The surface that this antibody Fv covered on the bacterial ribonuclease VapC was mostly helical, with a short loop alongside. It offered aromatic and aliphatic side chains, an aspartate, a few other polar groups and a stretch of accessible backbone. All the structures and binding outcomes here were computational predictions, and none was measured.

Target sequence: MFVLDTNVISETFKPRPDAGVATWMDSSLATRSYVTAMTKAELLVGLANMPDGKRKAALGSVIGAFFTTWLKTPVLAFGDREAEAYAEIVSKRRFLGRPIREFDAQIASVARSRGFAVVTRNVADFSDCGINIVNPWEGA

Starting Fv: VH: QVQLVQSGAEVKKPGASVKVSCKAFGYTFTSRSVHWVRQAPGQGLEWVGWIKPGNGDTRYAQKFQGRVTMTRDTSISTAYMELSRLRSDDTAVYYCARMPRNYSDSSGSWGQGTMVTVSS VL: DIQMTQSPSSVSASVGDRVTIACQASQYIDLDLNWYQQRPGKAPQLLIYKAFRYQSGVPSRFSGSGSGTDFTLTINSLQPEDFATYYCQQDNSYPYTFGGGTKLEIK

Predicted complex (target, then binder):
Amino acid sequence: MFVLDTNVISETFKPRPDAGVATWMDSSLATRSYVTAMTKAELLVGLANMPDGKRKAALGSVIGAFFTTWLKTPVLAFGDREAEAYAEIVSKRRFLGRPIREFDAQIASVARSRGFAVVTRNVADFSDCGINIVNPWEGA
Amino acid sequence: QVQLVQSGAEVKKPGASVKVSCKAFGYTFTSRSVHWVRQAPGQGLEWVGWIKPGNGDTRYAQKFQGRVTMTRDTSISTAYMELSRLRSDDTAVYYCARMPRNYSDSSGSWGQGTMVTVSS
Amino acid sequence: DIQMTQSPSSVSASVGDRVTIACQASQYIDLDLNWYQQRPGKAPQLLIYKAFRYQSGVPSRFSGSGSGTDFTLTINSLQPEDFATYYCQQDNSYPYTFGGGTKLEIK
């Protein structure tokens, strides 16, 4: 099972997405994958920060279609279940001198608490989090 | 490159049957559905149905149910559409095609078309 | 069946013009709309899929937009090769259905 990071989903909003990402997202693995509430929030903030106009309206439609139609799984929250994994991930990354961003730590803890892999372009962002990582830009 | 090559033009009498072939090149034939679409002279496009070459599953538009049969031969990467009990209003160009996926194009491949003329 | 209504049925335009073709679905189809170009005597060719995505090799002067029931194809700076018939097609629900077409003619 997989958790999709923000950069994978946002790549699919392009009219010409990366071929490896497109292939991975068209696979049966992708259709059974999950998205976190933190990723949903990041996508919606990105939309909200755009100037009003045709580009914003188009992106809103594509994000809406992703969450209402394409995504078949429930959006996963960060909650009590994730708290211990979060603490371990943040502490280990700080010990290693490579602190993790708060949203990335939350995404990683959701994936780890469920035994899921993370799908992302930015492998280094999720290293040493006790999770498997898939980069569809390189694994086409 | 992905390519679909169809059999040649056919002239038939009403009540006969026609079988059009569509040979696939440049991709794994069993990986994608083959769709059939027709176009009467001077008119628009009409979807006939599809076949999944991997397992032979078919779906037909209700209008053609009972008259159309879609088959395939995976050993020669070829799909077939047979239309029976032909009428003059079945006169059309018949196309085979691949349809796009959600995130990647289908290479936009349509066959060149097969003219089927039904006349007395 | 989902009915697809294209407007206008024909357009006369000059090279360099901007043309917009509309397509309306009789029910909600999300982004499940494709646009095809058909030159006289040729098979249809896919231009746009999923309302806004490009088929390989399609020039950037073509663009698609819309969702739900209302969709548009826009051609910026028409070229001589763009004079053809354009069809929208939904792939949301069986049977797949096409619009009636829009014939784009040289003025």

Binder residues carry H: for the heavy chain or L: for the light chain, and residues without a prefix belong to the target. Numbering runs sequentially along each chain and follows no antibody scheme. Each mutant was made from, and compared with, the best design up to that point, called the current lead.

The first swap, H:N102->Y in CDR-H3, scored far above the starting design and was carried forward. The asparagine had only grazed D26 and W70, whereas the tyrosine packed against W70 and hydrogen-bonded to D26 through its backbone. A broad ring probably suited the tryptophan better than a small amide did. The gain came despite the loss of a hydrogen bond from L:R53 to the backbone of K14.

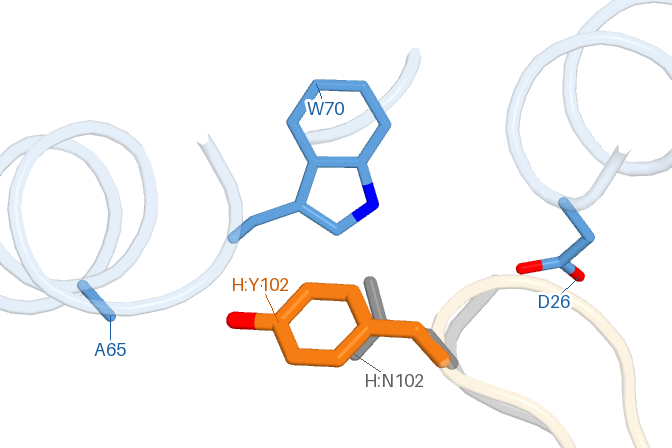
H:N102->Y is shown near D26, A65 and W70, with the old side chain gray, the new one orange and target residues blue. The close-ups each come from a single predicted structure, whose polar contacts are dashed; some don't hold up in repeat predictions, and the text doesn't count them.

In CDR-L2, L:R53->H scored far below the current lead. The arginine had donated a hydrogen bond to the backbone of T12, and with histidine the model could not place the binder reliably. Histidine is shorter and mostly uncharged, so it may have been unable to reach and hold that carbonyl.

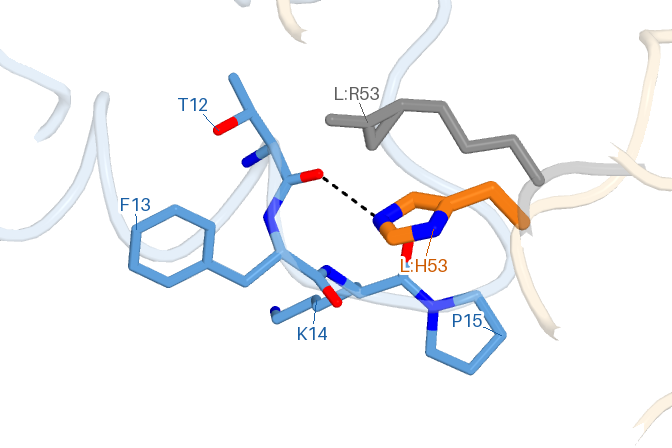
L:R53->H is shown beside target residues T12, F13, K14 and P15.

L:D30->S, in CDR-L1, scored above the current lead and took its place. The aspartate had rested against A65 and hydrogen-bonded to T69, while the serine made only glancing contact with either. The contacts therefore did not explain the gain. One possibility is that stripping water from a carboxylate beside these uncharged residues cost more than the hydrogen bond returned.

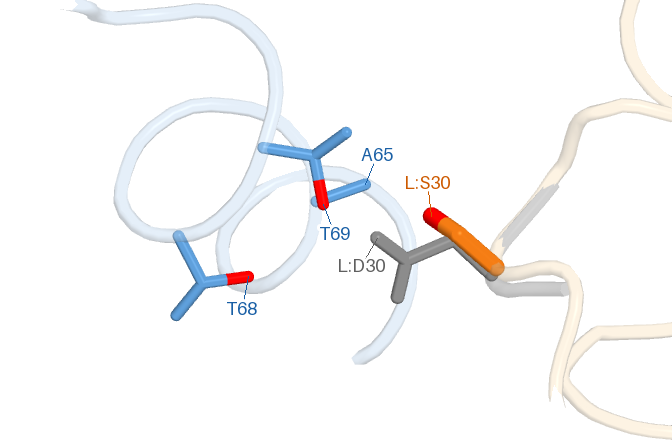
The swap L:D30->S appears with A65, T68 and T69 of the target.

At the next position, L:L31->D fell far below the current lead. The leucine had lain against V62 and A65, two nonpolar side chains about a helical turn apart, and the mutant gave no dependable arrangement of the complex. Aspartate probably both removed the hydrophobic packing and brought a charge to a patch that could not compensate for it.

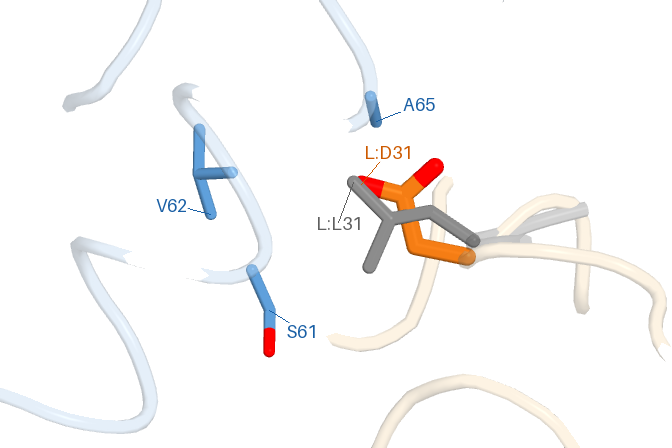
L:L31->D is laid onto the earlier design's pose, next to S61, V62 and A65.

The reversal H:Y102->N, now made with L:S30 present, scored below the current lead. This time the asparagine kept both the backbone hydrogen bond to D26 and the contact with W70, so no lost contact accounted for the drop. The direction agreed with the first mutant, suggesting that the kind of side chain meeting W70 mattered.

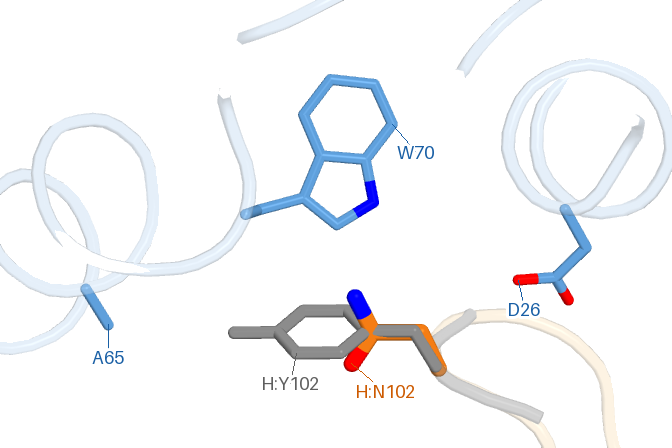
H:Y102->N is drawn with target residues D26, A65 and W70.

A lysine at the same site, H:Y102->K, scored far below the current lead. It still lay against W70, but the backbone hydrogen bond to D26 was gone. Although a positive charge might seem a natural partner for that aspartate, no salt bridge appeared. The flexible chain may have supported the loop less well than the ring had.

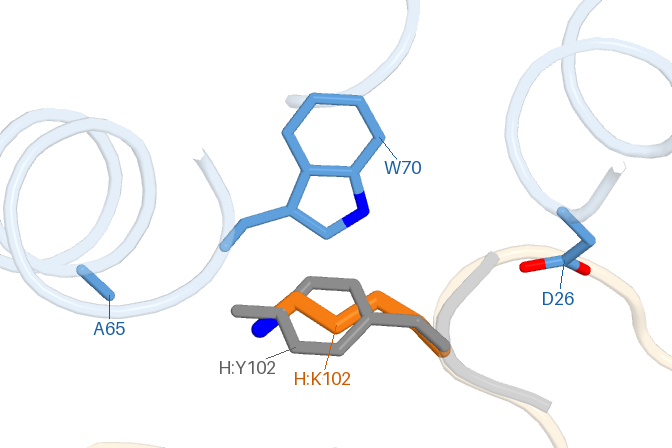
The close-up shows H:Y102->K among D26, A65 and W70.

H:Y103->A, one step further along CDR-H3, came in below the current lead. The tyrosine had spanned T12, A22, M25, D26 and W70, and the alanine retained only the packing against A22 and the backbone hydrogen bond to D26. Elsewhere, H:Y102 gained packing and a hydrogen bond with T12, and L:R53 met P15. These new contacts may have partly made up for the missing ring.

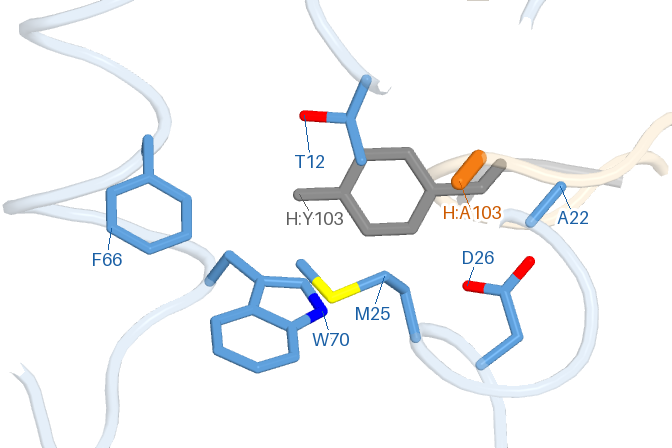
H:Y103->A is shown with T12, A22, M25, D26, F66 and W70.

The CDR-H3 swap H:S104->K put the mutant far below the current lead. In the lead, the serine hydrogen-bonded to D26 through both its backbone and its hydroxyl. With lysine, the model found no convincing binding mode. The long side chain probably could not fit where a small hydroxyl had approached the aspartate, despite its complementary charge.

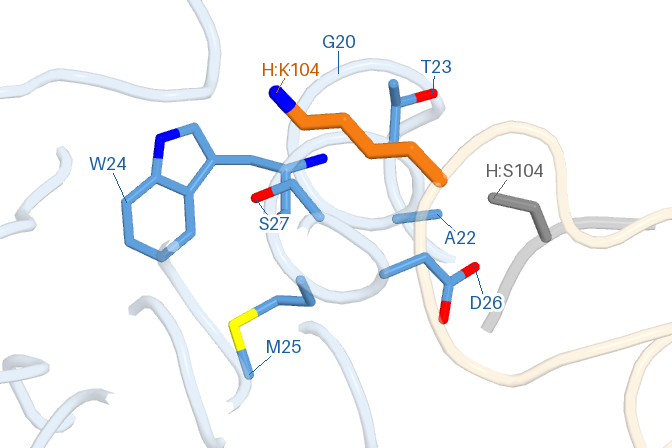
H:S104->K is overlaid on the earlier design's pose, near target residues including A22, T23 and D26.

Back in CDR-L2, L:F52->M scored far below the current lead. The phenylalanine had packed against F13, P15 and V62, and the methionine left all three for the target's A58. L:L31 picked up a contact with S61, but L:Y54 lost its backbone-to-backbone hydrogen bond with P15. Hydrophobicity alone seemed insufficient here, and the flat ring may also have kept CDR-L2 aligned with the target's loop.

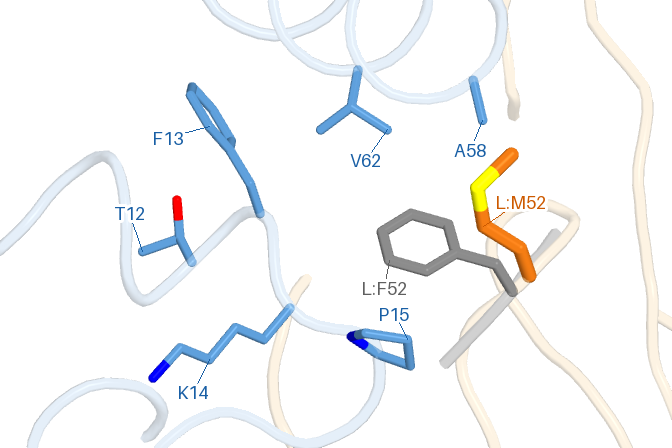
L:F52->M appears with target residues including F13, P15, A58 and V62.

With H:S104->N, the design landed far below the current lead. The asparagine hardly engaged D26, so both of the serine's hydrogen bonds disappeared, as did the one from the backbone of H:Y102. Taken with the lysine result, this suggested that even a modestly larger polar side chain disturbed the way CDR-H3 fitted around the aspartate.

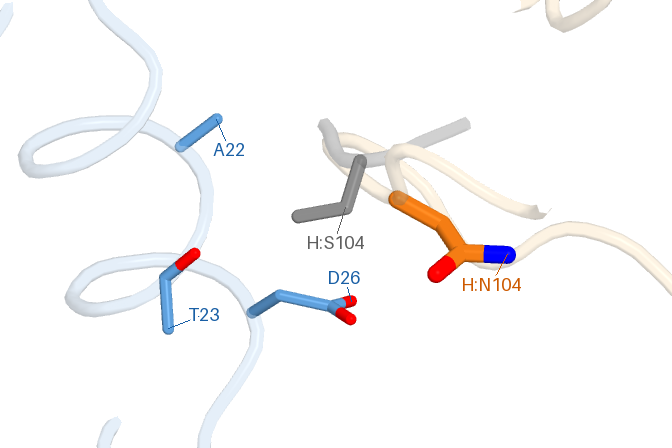
H:S104->N is drawn beside A22, T23 and D26 of the target.

Removing a hydroxyl with H:Y103->F gave a mutant that scored above the current lead and replaced it. The phenylalanine kept all of the tyrosine's contacts, including the backbone hydrogen bond to D26, and added F66. In addition, H:S104 now touched A22 and L:F52 touched K14. A site lined by A22, M25, F66 and W70 is largely nonpolar, and the ring probably settled into it more easily without a polar tip.

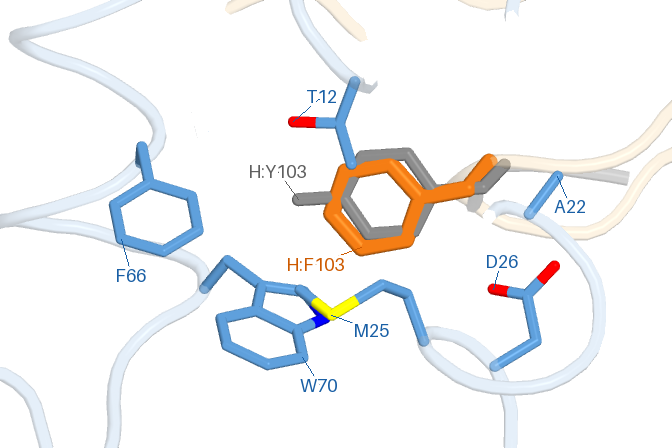
The swap H:Y103->F is shown among T12, A22, M25, D26, F66 and W70.

H:Y102->I scored far below this new lead. Like the tyrosine, the isoleucine packed against W70 and made the backbone hydrogen bond to D26, leaving the difference unexplained by contacts. A branched aliphatic group may simply have been a poorer match for the flat indole than an aromatic ring was.

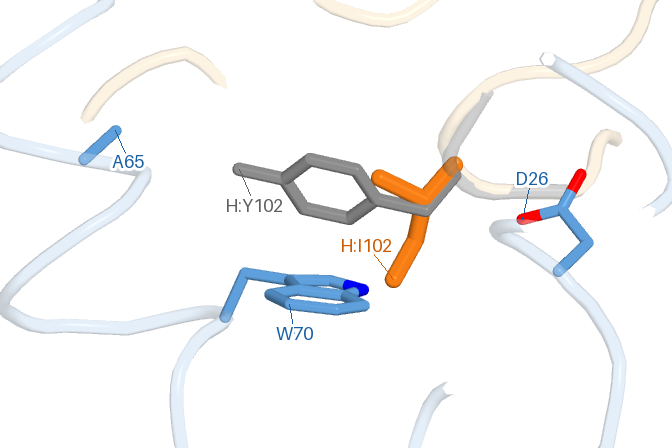
H:Y102->I is pictured with the target's D26, A65 and W70.

An aromatic swap in CDR-L2, L:R53->F, ended far below the current lead. Phenylalanine has no side-chain donor to replace the arginine's hydrogen bond to the T12 backbone, and the modelled placement of the binder became uncertain. Since histidine had fared similarly, the position appeared to need the reach, the donor groups or the charge of arginine.

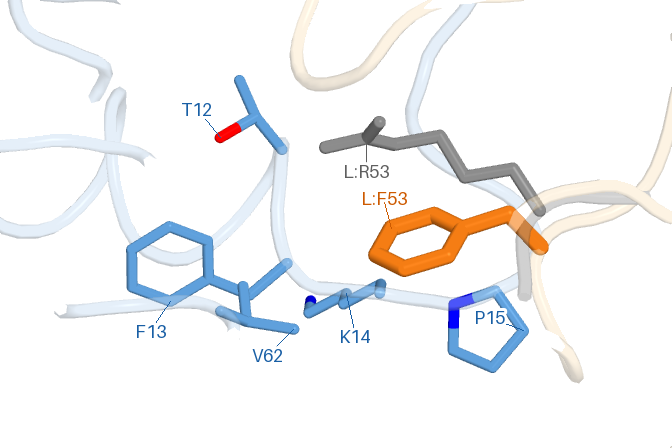
L:R53->F is shown near T12, F13, K14, P15 and V62.

The mutant carrying H:F103->K scored far below the current lead. The phenylalanine had sat among T12, A22, M25, D26, F66 and W70, and the lysine version yielded no trustworthy complex to inspect. The likely cause was the loss of the ring, together with the cost of putting a charge into a mostly hydrophobic site.

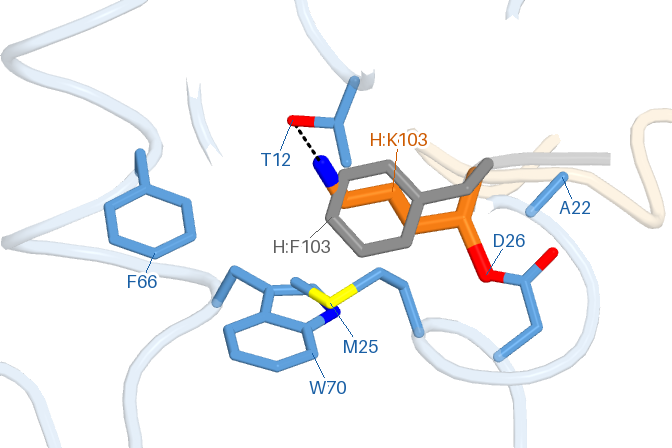
H:F103->K appears alongside T12, A22, M25, D26, F66 and W70.

Deleting a side chain with H:Y102->G dropped the design far below the current lead. The glycine lost W70 and only brushed D26. Its neighbours also gave up packing, H:R101 against D26 and H:S104 against A22, while L:L31 gained a contact with S61. Losses on both sides suggested that the tyrosine had helped to hold the loop in shape.

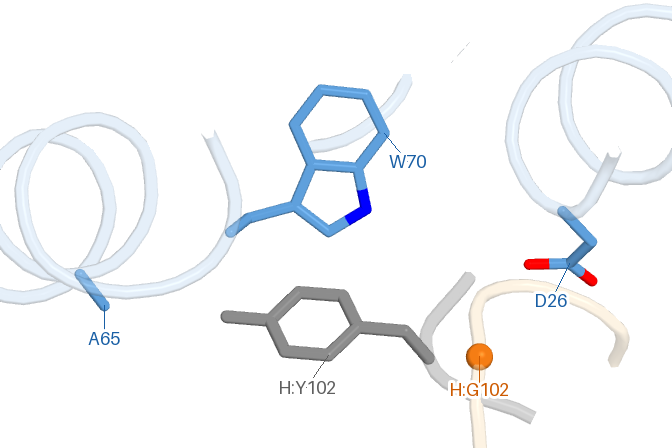
The close-up shows H:Y102->G with D26, A65 and W70.

H:F103->L scored far below the current lead. The leucine kept T12, A22, M25 and the backbone hydrogen bond to D26, but no longer packed against D26, F66 or W70. H:Y102 also lost its backbone bond to D26. Leucine apparently lacked the shape to reach the target's aromatic residues. Size alone may not explain the result, since alanine had caused a milder drop, although against an earlier lead.

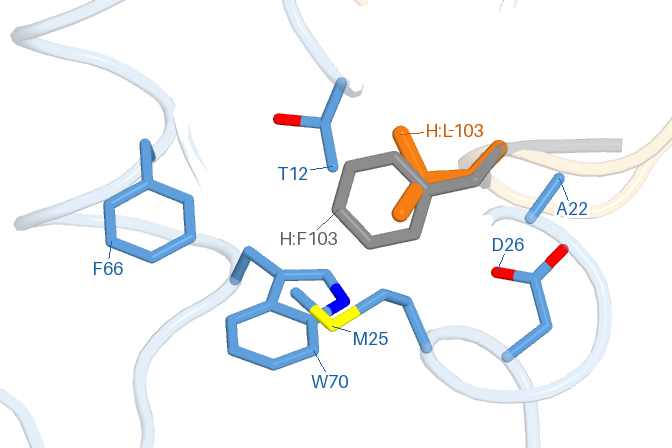
H:F103->L is drawn among T12, A22, M25, D26, F66 and W70.

Adding a hydroxyl with L:F52->Y left the mutant about level with the current lead, which was retained. The tyrosine preserved the packing against F13, P15 and V62, lost that against K14, and added a hydrogen bond to the backbone of F13. The ring seemed to be what counted, with the new bond perhaps only offsetting the lost contact and the cost of desolvating the hydroxyl.

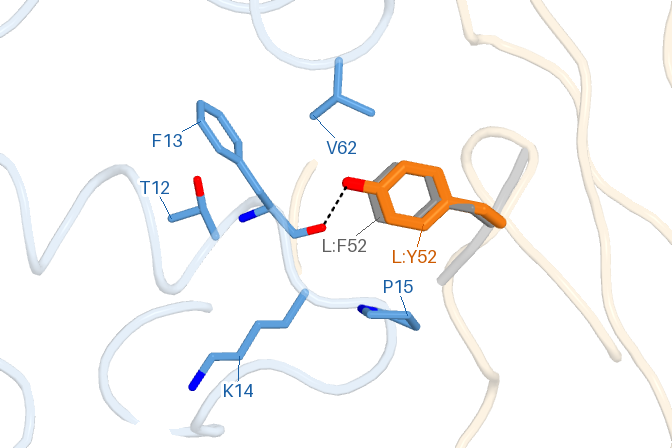
L:F52->Y is shown beside T12, F13, K14, P15 and V62.

The best design overall combined H:N102->Y, L:D30->S and H:Y103->F. It scored far above the start, and its interface was predicted with confidence.

Final Fv: VH: QVQLVQSGAEVKKPGASVKVSCKAFGYTFTSRSVHWVRQAPGQGLEWVGWIKPGNGDTRYAQKFQGRVTMTRDTSISTAYMELSRLRSDDTAVYYCARMPRYFSDSSGSWGQGTMVTVSS VL: DIQMTQSPSSVSASVGDRVTIACQASQYISLDLNWYQQRPGKAPQLLIYKAFRYQSGVPSRFSGSGSGTDFTLTINSLQPEDFATYYCQQDNSYPYTFGGGTKLEIK

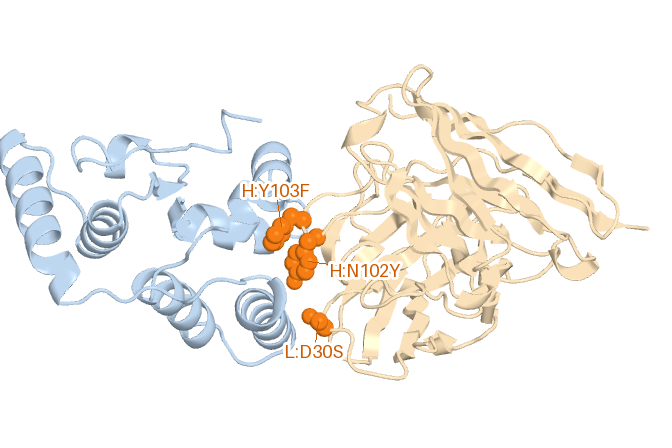
The whole final complex is shown with the target pale blue, the binder pale orange and the side chains that differ from the start as orange spheres.

The predictions favored a binder that gathered CDR-H3 around D26 and the hydrophobic site beside it. The backbones of H:Y102, H:F103 and H:S104 all hydrogen-bonded to that aspartate, while H:R101 bonded to its backbone. Tyrosine was the best residue tried at H:102, against W70, and phenylalanine was best at H:103, where it reached M25, F66 and W70. At H:104, the small serine with its hydroxyl on D26 was strongly preferred to either larger residue.

On the light chain, the predictions favored a hydrophobic leucine at L:31 against V62 and A65, an aromatic ring at L:52 against F13, P15 and V62, and arginine at L:53 to reach the T12 backbone. Neutral serine was preferred to aspartate at L:30. L:Y54 and the framework residues L:V58 and L:S67 added hydrogen bonds to P15, R16 and S61 respectively, but their importance went untested.

For predicted binding, the choices to avoid were aspartate at L:30 or L:31, lysine anywhere from H:102 to H:104, extra bulk at H:104, a ring in place of L:R53, and a nonaromatic residue at H:102, H:103 or L:52, even a hydrophobic one.